The target is a histidine kinase from an Alphaproteobacteria bacterium, possibly a single domain of it.

Target sequence: MTKFLLSADNPKGWKLEDLLLQLQNDIVTKMARISADQRPEARIVFQNNIDIISMISECHRKAVESQKILESLGPSPGSTGAPRIGTDD

Starting nanobody, numbered sequentially along the chain: QVQLQESGGGLVQAGSSLRLACAATGSIFRVLQNGWYRQAPGKQRGMVAIIQSSDEIDYADSVKGRFTISRDNAKNTVYLQMNSLKPEDTATYYCHALVLYEVGKKYMAGLYWGQGTQVTVSS

Here is the predicted structure of the unmutated complex.
Amino acid sequence: MTKFLLSADNPKGWKLEDLLLQLQNDIVTKMARISADQRPEARIVFQNNIDIISMISECHRKAVESQKILESLGPSPGSTGAPRIGTDD
Amino acid sequence: QVQLQESGGGLVQAGSSLRLACAATGSIFRVLQNGWYRQAPGKQRGMVAIIQSSDEIDYADSVKGRFTISRDNAKNTVYLQMNSLKPEDTATYYCHALVLYEVGKKYMAGLYWGQGTQVTVSS
Repeated sequence: MTKFLLSADNPKGWKLEDLLLQLQNDIVTKMARISADQRPEARIVFQNNIDIISMISECHRKAVESQKILESLGPSPGSTGAPRIGTDD
Repeated sequence: QVQLQESGGGLVQAGSSLRLACAATGSIFRVLQNGWYRQAPGKQRGMVAIIQSSDEIDYADSVKGRFTISRDNAKNTVYLQMNSLKPEDTATYYCHALVLYEVGKKYMAGLYWGQGTQVTVSS
């Protein structure tokens, strides 16, 4: 089982917007250990993680926007569920 | 931007209590994490207490049971209640906040530190 996202073929998968928030929270939790580390290498890693958190926030905003749009459109042709990103959610 | 201001430090005797406060001002979209760190002379800055946006809390072993972190979201203020203070707790205490703020159409993460407040515990 290599799929992560919720779909007709993976009904126990994650909603994209929820997975993104969970990933961001995990990163934030781990950053406490390096927040005060003054070594130059650790500061680079810390800044990379800050940048990653920022990028995930943008991914999340887009995922929420896409879900709102899909809800306003109704089901795709041939689908039997509420609209979601994918073939049948 | 965001500014953090600590208060409540001072000189006290062992066994005493102090309450530190950290007030945040500025434009904040969402707070991801607050915390308290401390640094004694000749040592690295180390974690004391962290509170996540989920209210999950973590303490350094050396302060567990004696210190309590809390947050008042209405005042944008984080507290550290320090009981049963020991000379080993002598340090400059820094608060920090990891936040999301909005710049144009993007959300950006940033980490902010206060200027520090001195806590000195005499035997």

All structures and binding changes here are computed predictions, not measurements.

## Step 1: Three CDR3 positions

The binder takes arginine in place of Lys106, glycine in place of Tyr107 and valine in place of Ala109. Lys106 lies against the target's Glu58, Tyr107 skims the same helix, and Ala109 touches target Ile53 while its backbone hydrogen-bonds to target Ser54.

Computed binding goes down, and no reliable pose emerges. Valine may crowd the helix, or glycine loosen the loop.

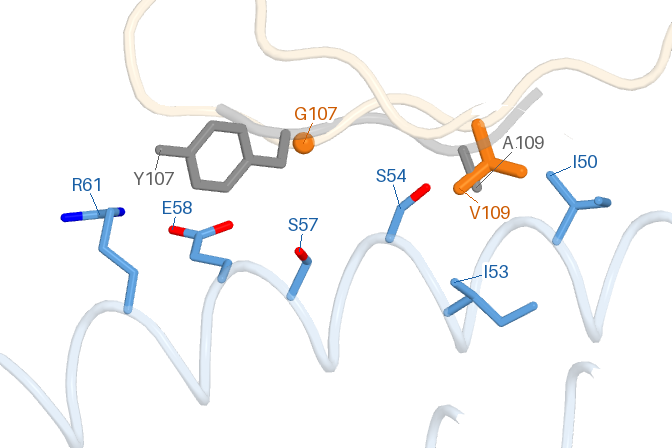
Valine 109 and glycine 107 near target Ile53, Ser54 and Glu58, with old side chains gray, new ones orange and target residues blue. The close-ups each come from a single predicted structure, whose polar contacts are dashed; a bond that most other predictions lack is treated as absent in the text.

## Step 2: Positions 33 and 50

The mutations are asparagine in place of Gln33 (CDR1) and phenylalanine in place of Ile50 (CDR2). Gln33 touches the target's Val28 and hydrogen-bonds to its backbone; Ile50 rests on target Ala32.

The pair is expected to reduce affinity. The pose becomes uncertain, perhaps because asparagine is too short or the ring too large.

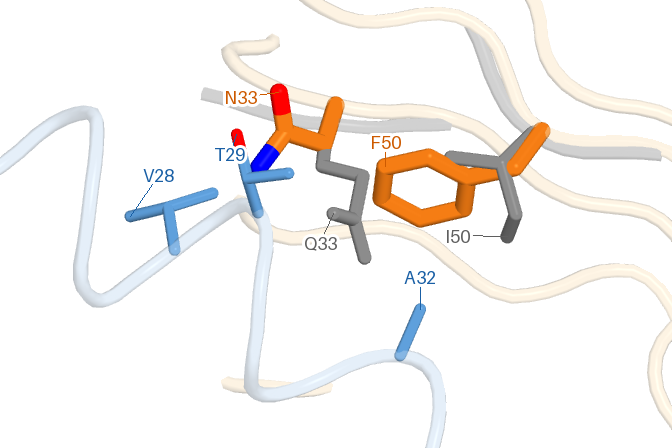
Asparagine 33 and phenylalanine 50, overlaid on the earlier pose, near target Val28 and Ala32.

## Step 3: Positions 100, 107 and 109

CDR3 receives arginine in place of Leu100, aspartate in place of Tyr107 and proline in place of Ala109. Leu100 touches the target's Ser57, along the helix that the other two meet.

By the model, this variant is less likely to bind, and it cannot be placed dependably. Proline lacks a backbone NH and could disturb the hydrogen bond to target Ser54, though any of the three may be responsible.

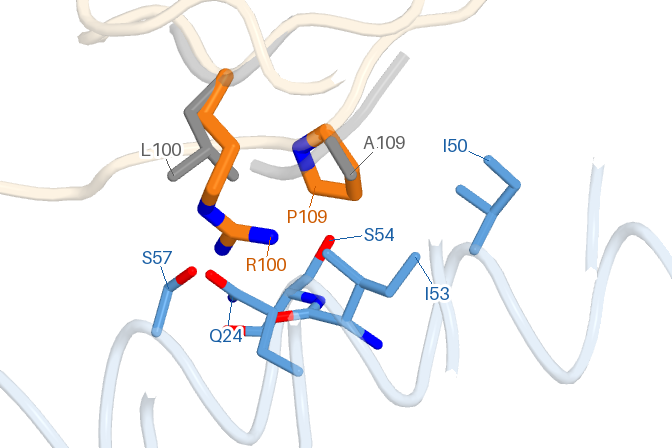
Proline 109 and arginine 100, overlaid on the earlier pose, near target Ile53, Ser54 and Ser57.

## Step 4: Aspartate at 111

This step puts aspartate in place of Leu111, a CDR3 residue lying against the target's Phe46.

The mutation is expected to enhance affinity greatly, and the variant becomes the running best. Aspartate still touches Phe46, while binder Ala109 gains target Ile50 and framework Trp113 gains target Ala36. A smaller, polar side chain may let the loop settle closer.

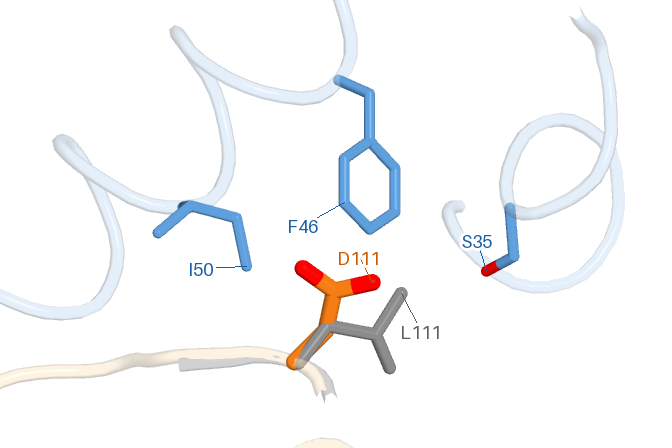
Aspartate 111 with target Ser35, Phe46 and Ile50.

## Step 5: Asparagine at 111

Next comes asparagine in place of Asp111, removing the charge beside target Phe46.

This is predicted to destabilize the complex. The Phe46 contact survives, but framework Tyr37 loses its hydrogen bond to the backbone of target Ala32, suggesting a shift in how the binder sits.

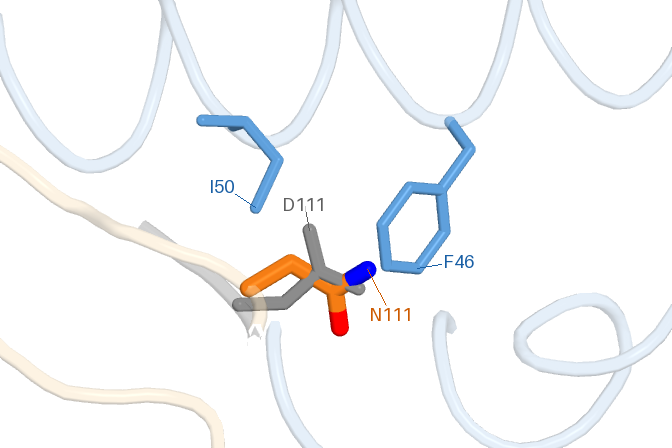
Asparagine 111 with target Phe46 and Ile50.

## Step 6: Positions 52 and 111

The binder gets threonine in place of Gln52, which touches target Thr29 from CDR2, and glutamate in place of Asp111, beside target Phe46.

Computed binding falls sharply. Glutamate forms a salt bridge with target Arg43, but threonine only grazes Thr29, binder Gln33 loses its hydrogen bond, and binder Trp113 leaves target Ala36. A new ion pair may not repay a disturbed fit elsewhere.

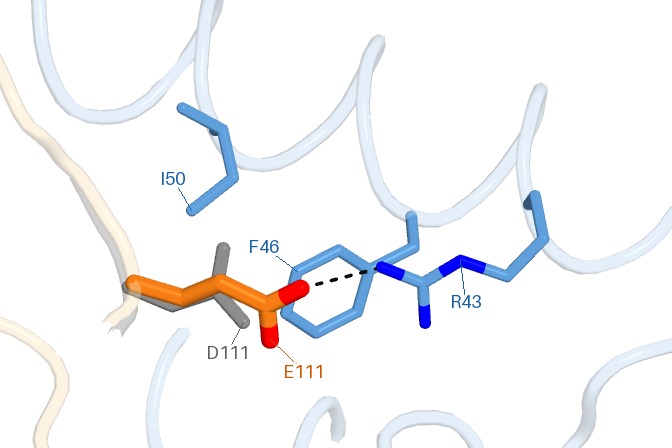
Glutamate 111 with target Arg43, Phe46 and Ile50.

## Step 7: Threonine at 111

The mutation is threonine in place of Asp111, again at target Phe46.

It is predicted to be harmless, and the running best keeps aspartate. Threonine touches both Phe46 and Ile50 of the target, so a compact polar residue can apparently serve without a charge.

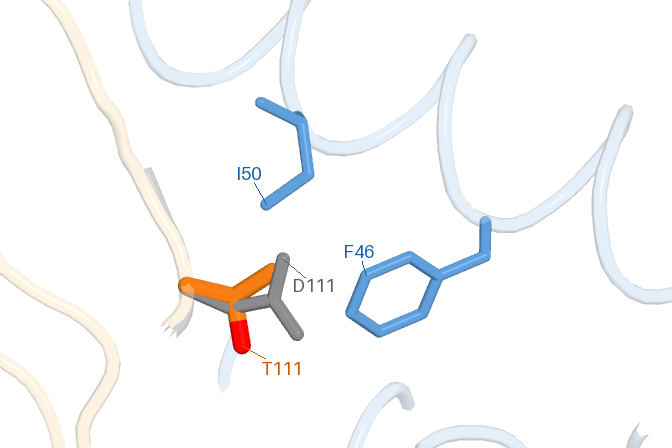
Threonine 111 with target Phe46 and Ile50.

## Step 8: Position 98

CDR3 takes phenylalanine in place of Leu98, which sits against the target's Val28 and Met31.

The model finds this variant far less likely to bind and offers no trustworthy pose. This hydrophobic patch probably lacks room for a rigid ring.

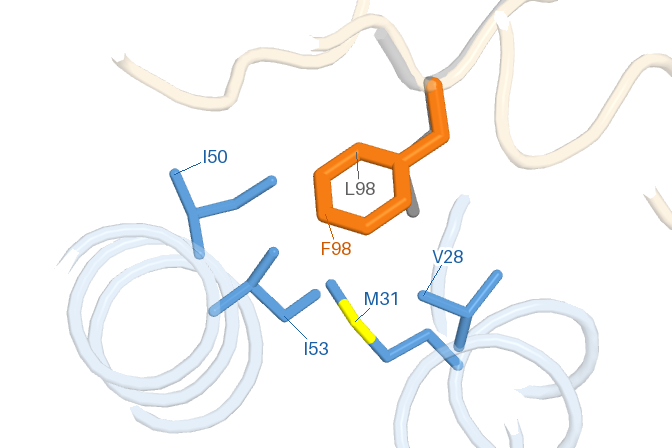
Phenylalanine 98, overlaid on the earlier pose, near target Val28 and Met31.

## Step 9: Position 52

Threonine in place of Gln52, the neighbor of target Thr29, is now tried alone.

Computed binding holds level, and the mutation is not kept. Threonine maintains the Thr29 contact, though binder Gln33 loses its hydrogen bond and binder Leu98 leaves target Met31. This points to the longer glutamate, alone or in combination, as the trouble in step 6.

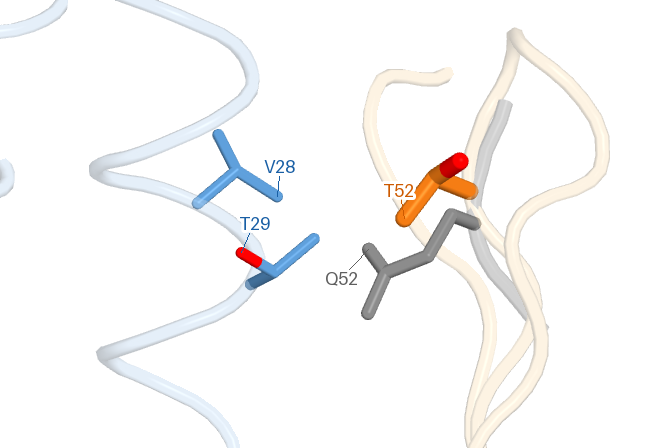
Threonine 52 with target Val28 and Thr29.

## Step 10: Positions 34, 52 and 98

The binder receives isoleucine in place of Asn34 (CDR1), threonine in place of Gln52 and isoleucine in place of Leu98. Asn34 has no consistent target contact, Gln52 touches target Thr29, and Leu98 meets target Val28 and Met31.

The set is predicted to stabilize the complex and joins the running best. Binder Thr52, Ser54 and Glu56 all now hydrogen-bond to target Asn25, and framework Met47 reaches target Arg33. Ile98 keeps Met31, Ile34 makes no lasting contact, and binder Gln33 loses its hydrogen bond. The network around Asn25 plausibly explains the gain, but no single mutation can be credited.

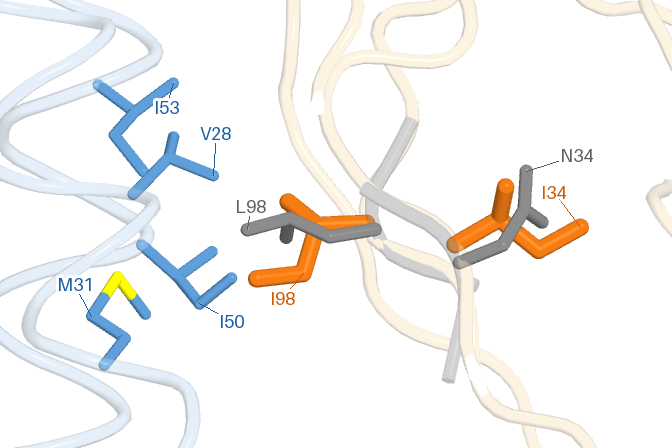
Isoleucines 98 and 34 with target Val28, Met31, Ile50 and Ile53.

## Step 11: Positions 50 and 111

This step tries valine in place of the binder's Ile50, on target Ala32, and asparagine in place of Asp111, on target Phe46.

Affinity is expected to stay about the same, and neither is kept. Both contacts persist. Since asparagine was unfavorable in step 5, its effect seems to depend on the surrounding sequence.

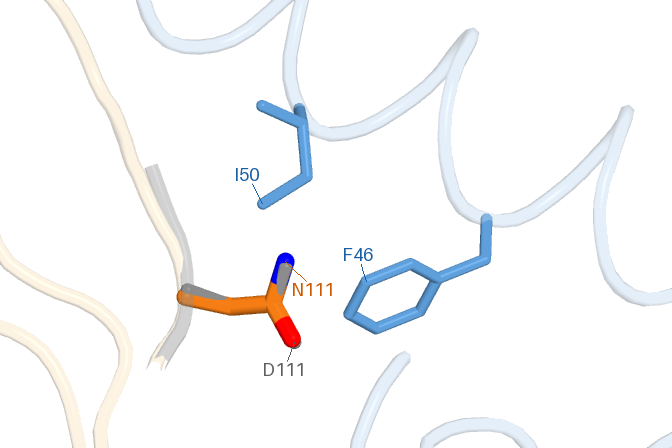
Asparagine 111 beside target Phe46 and Ile50.

## Step 12: Position 105

CDR3 gets glycine in place of Lys105, which only brushes the target's Glu58 and Arg61.

The change is predicted to be neutral and is set aside. Glycine still grazes Arg61, and the lysine side chain probably contributes little.

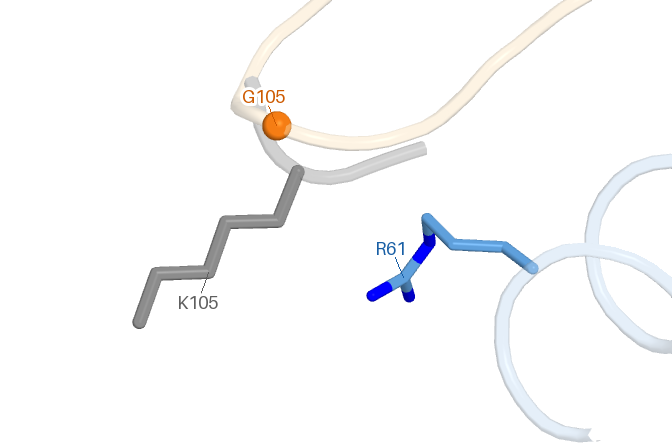
Glycine 105 near target Arg61.

## Step 13: Positions 96 and 107

The CDR3 mutations are glutamine in place of His96 and glutamine in place of Tyr107. His96 lightly touches target Ser35 and Phe46, while Tyr107's backbone hydrogen-bonds to target Glu58.

Together they are predicted to be harmful. Gln96 remains marginal, but Gln107 lacks the hydrogen bond, and binder Lys106 also leaves Glu58. The loop's hold on this helix appears to loosen.

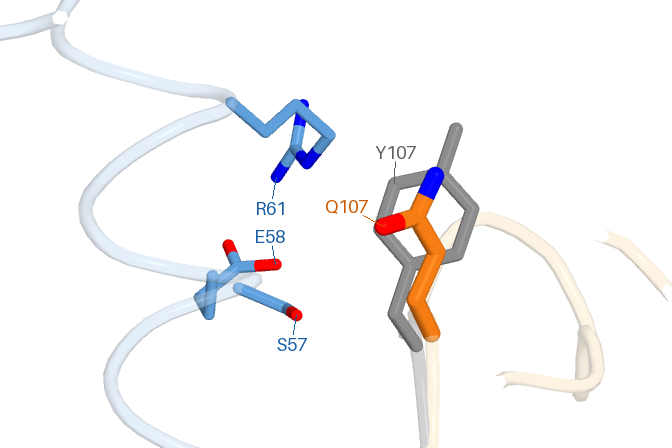
Glutamine 107 with target Ser57, Glu58 and Arg61.

## Step 14: Positions 58 and 107

The binder takes glutamine in place of Asp58 (CDR2), which forms a salt bridge with target Arg33, and methionine in place of Tyr107, bonded through its backbone to target Glu58.

Computed binding hardly moves, so the running best stands. Gln58 trades the salt bridge for a hydrogen bond to the backbone of target Thr29. Met107 keeps the Glu58 bond and touches target Ser57, suggesting that a ring is dispensable here. Contacts gained and lost elsewhere may cancel.

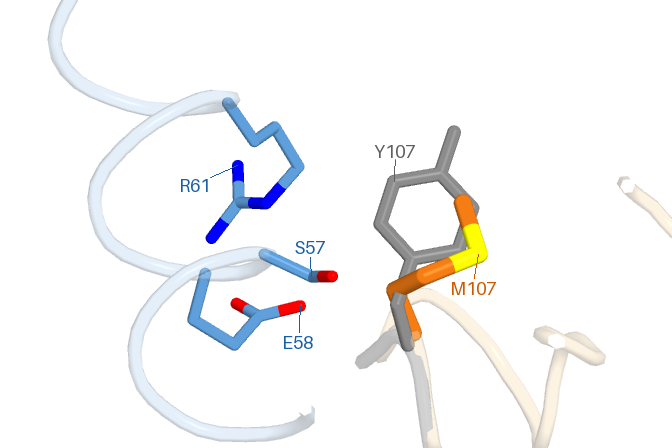
Methionine 107 with target Ser57, Glu58 and Arg61.

## Step 15: Positions 33 and 109

This variant has glutamate in place of Gln33, which touches target Val28, and glutamine in place of Ala109, which meets target Ile53 and Ser54.

It is expected to reduce affinity severely, and no convincing pose remains. Glutamate may bury a charge against valine, or glutamine may overfill the space that alanine occupies.

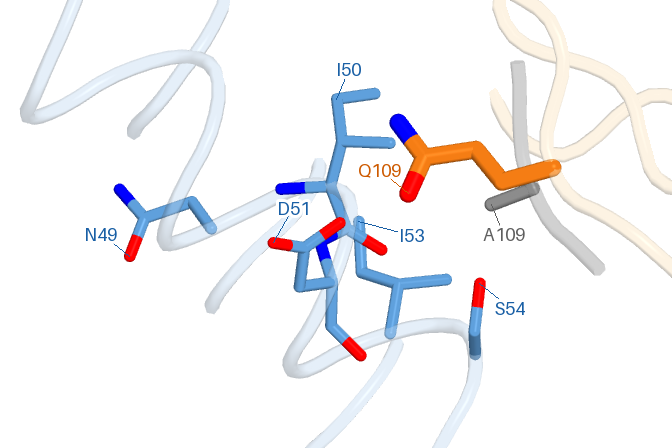
Glutamine 109, overlaid on the earlier pose, near target Ile50, Ile53 and Ser54.

## Step 16: Positions 32, 59 and 100

The mutations are tyrosine in place of Leu32 (CDR1), phenylalanine in place of Tyr59 (CDR2) and tyrosine in place of Leu100 (CDR3). Leu32 touches target Gln24 and Val28, Tyr59's backbone hydrogen-bonds to target Arg33, and Leu100 meets target Ser57.

The complex is predicted to be strongly destabilized. Tyr32 adds target Ile53 and a hydrogen bond to Ser57, which Tyr100 still touches. However, Phe59 disengages, binder Tyr37 leaves target Ser35, and binder Lys106 leaves target Glu58. The two new rings may wedge the surfaces apart.

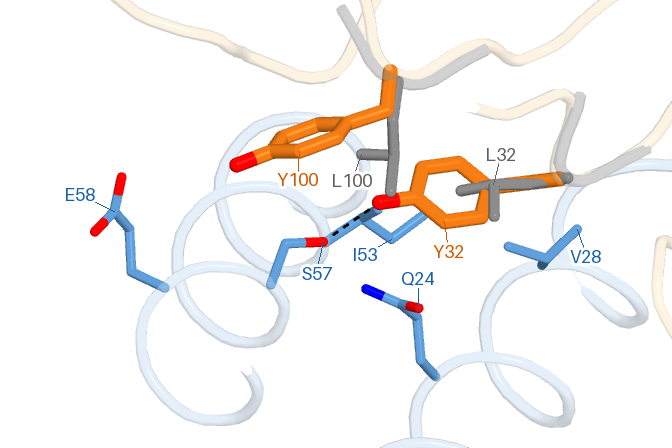
Tyrosines 32 and 100 with target Gln24, Val28, Ile53 and Ser57.

## Step 17: Positions 54 and 56

CDR2 receives leucine in place of Ser54 and threonine in place of Glu56. Both original residues hydrogen-bond to target Asn25, and Glu56 lies near the like-charged target Asp26.

Computed binding goes up, and both enter the running best. Leu54 rests against target Gln22 and Asn25, while Thr56 keeps the hydrogen bond and adds target Thr29. Binder Thr52 nestles against Asn25, and binder Gln33 regains its bond to target Val28. Closer packing and relief of repulsion probably contribute.

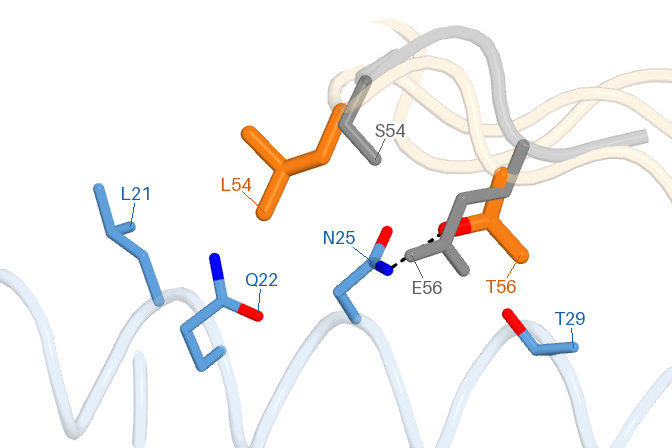
Threonine 56 and leucine 54 with target Gln22, Asn25 and Thr29.

## Step 18: Positions 58, 98 and 105

The binder gets asparagine in place of Asp58, serine in place of Ile98 and arginine in place of Lys105. Ile98 lies against target Val28 and Met31, whereas Asp58 now only skims target Arg33, and Lys105 target Glu58 and Arg61.

The model rates binding as much less likely. Asn58 and Arg105 stay peripheral, but Ser98 makes no stable contact, binder Gln33 loses its hydrogen bond, and binder Thr56 leaves target Thr29. An unfilled hydrophobic site at 98 is the likeliest cause.

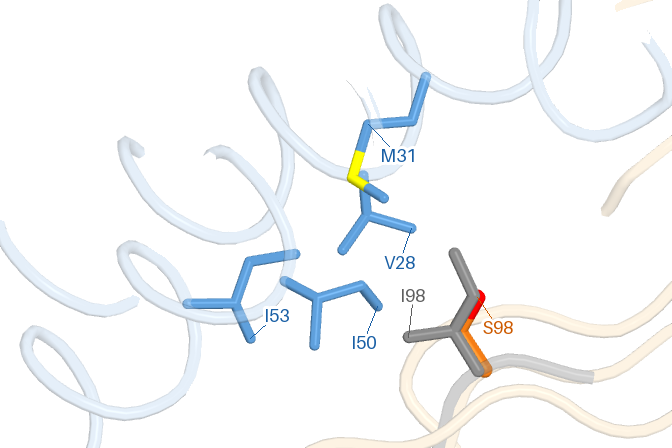
Serine 98 with target Val28, Met31, Ile50 and Ile53.

## The resulting design

The best design comes from step 17 and carries Ile34, Thr52, Leu54, Thr56, Ile98 and Asp111. Its interface is modelled confidently, and its predicted binding is far better than the starting design's.

Final sequence: QVQLQESGGGLVQAGSSLRLACAATGSIFRVLQIGWYRQAPGKQRGMVAIITSLDTIDYADSVKGRFTISRDNAKNTVYLQMNSLKPEDTATYYCHAIVLYEVGKKYMAGDYWGQGTQVTVSS

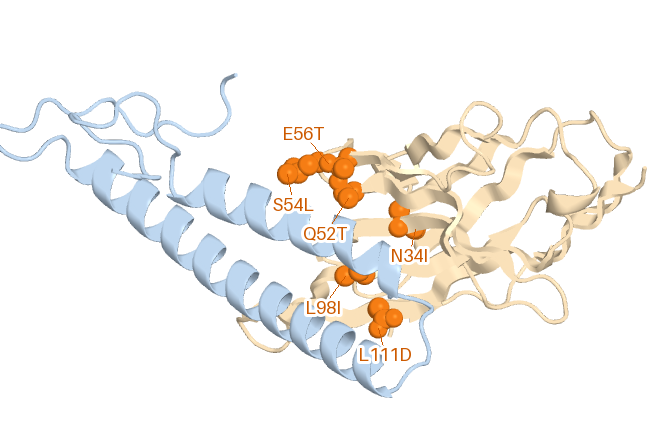
The final complex, with the target pale blue, the binder pale orange and side chains that differ from the start as orange spheres.

## What the target wants

The predictions favor medium aliphatic side chains at binder positions 32, 50 and 98, covering target Val28, Met31 and Ala32, with binder Gln33 bonding to the Val28 backbone. Around target Asn25, they favor small, uncharged hydrogen-bonding residues at 52 and 56, with leucine at 54. Framework Tyr37, Arg45 and Trp113 cover target Ser35 and Ala36.

Along the target's other helix, the model prefers a short polar residue, aspartate or threonine, at binder 111 beside Phe46. Binder Leu100 and Lys106 touch target Ser57 and Glu58, while the backbones of Ala109 and a large residue at 107 bond to target Ser54 and Glu58.

The clearest thing to avoid is phenylalanine at binder 98. Evidence from combined mutations also argues against serine there, rings at 32, 50 or 100, replacing Gln33 or Ala109, glutamate at 111, and a negative charge near target Asp26.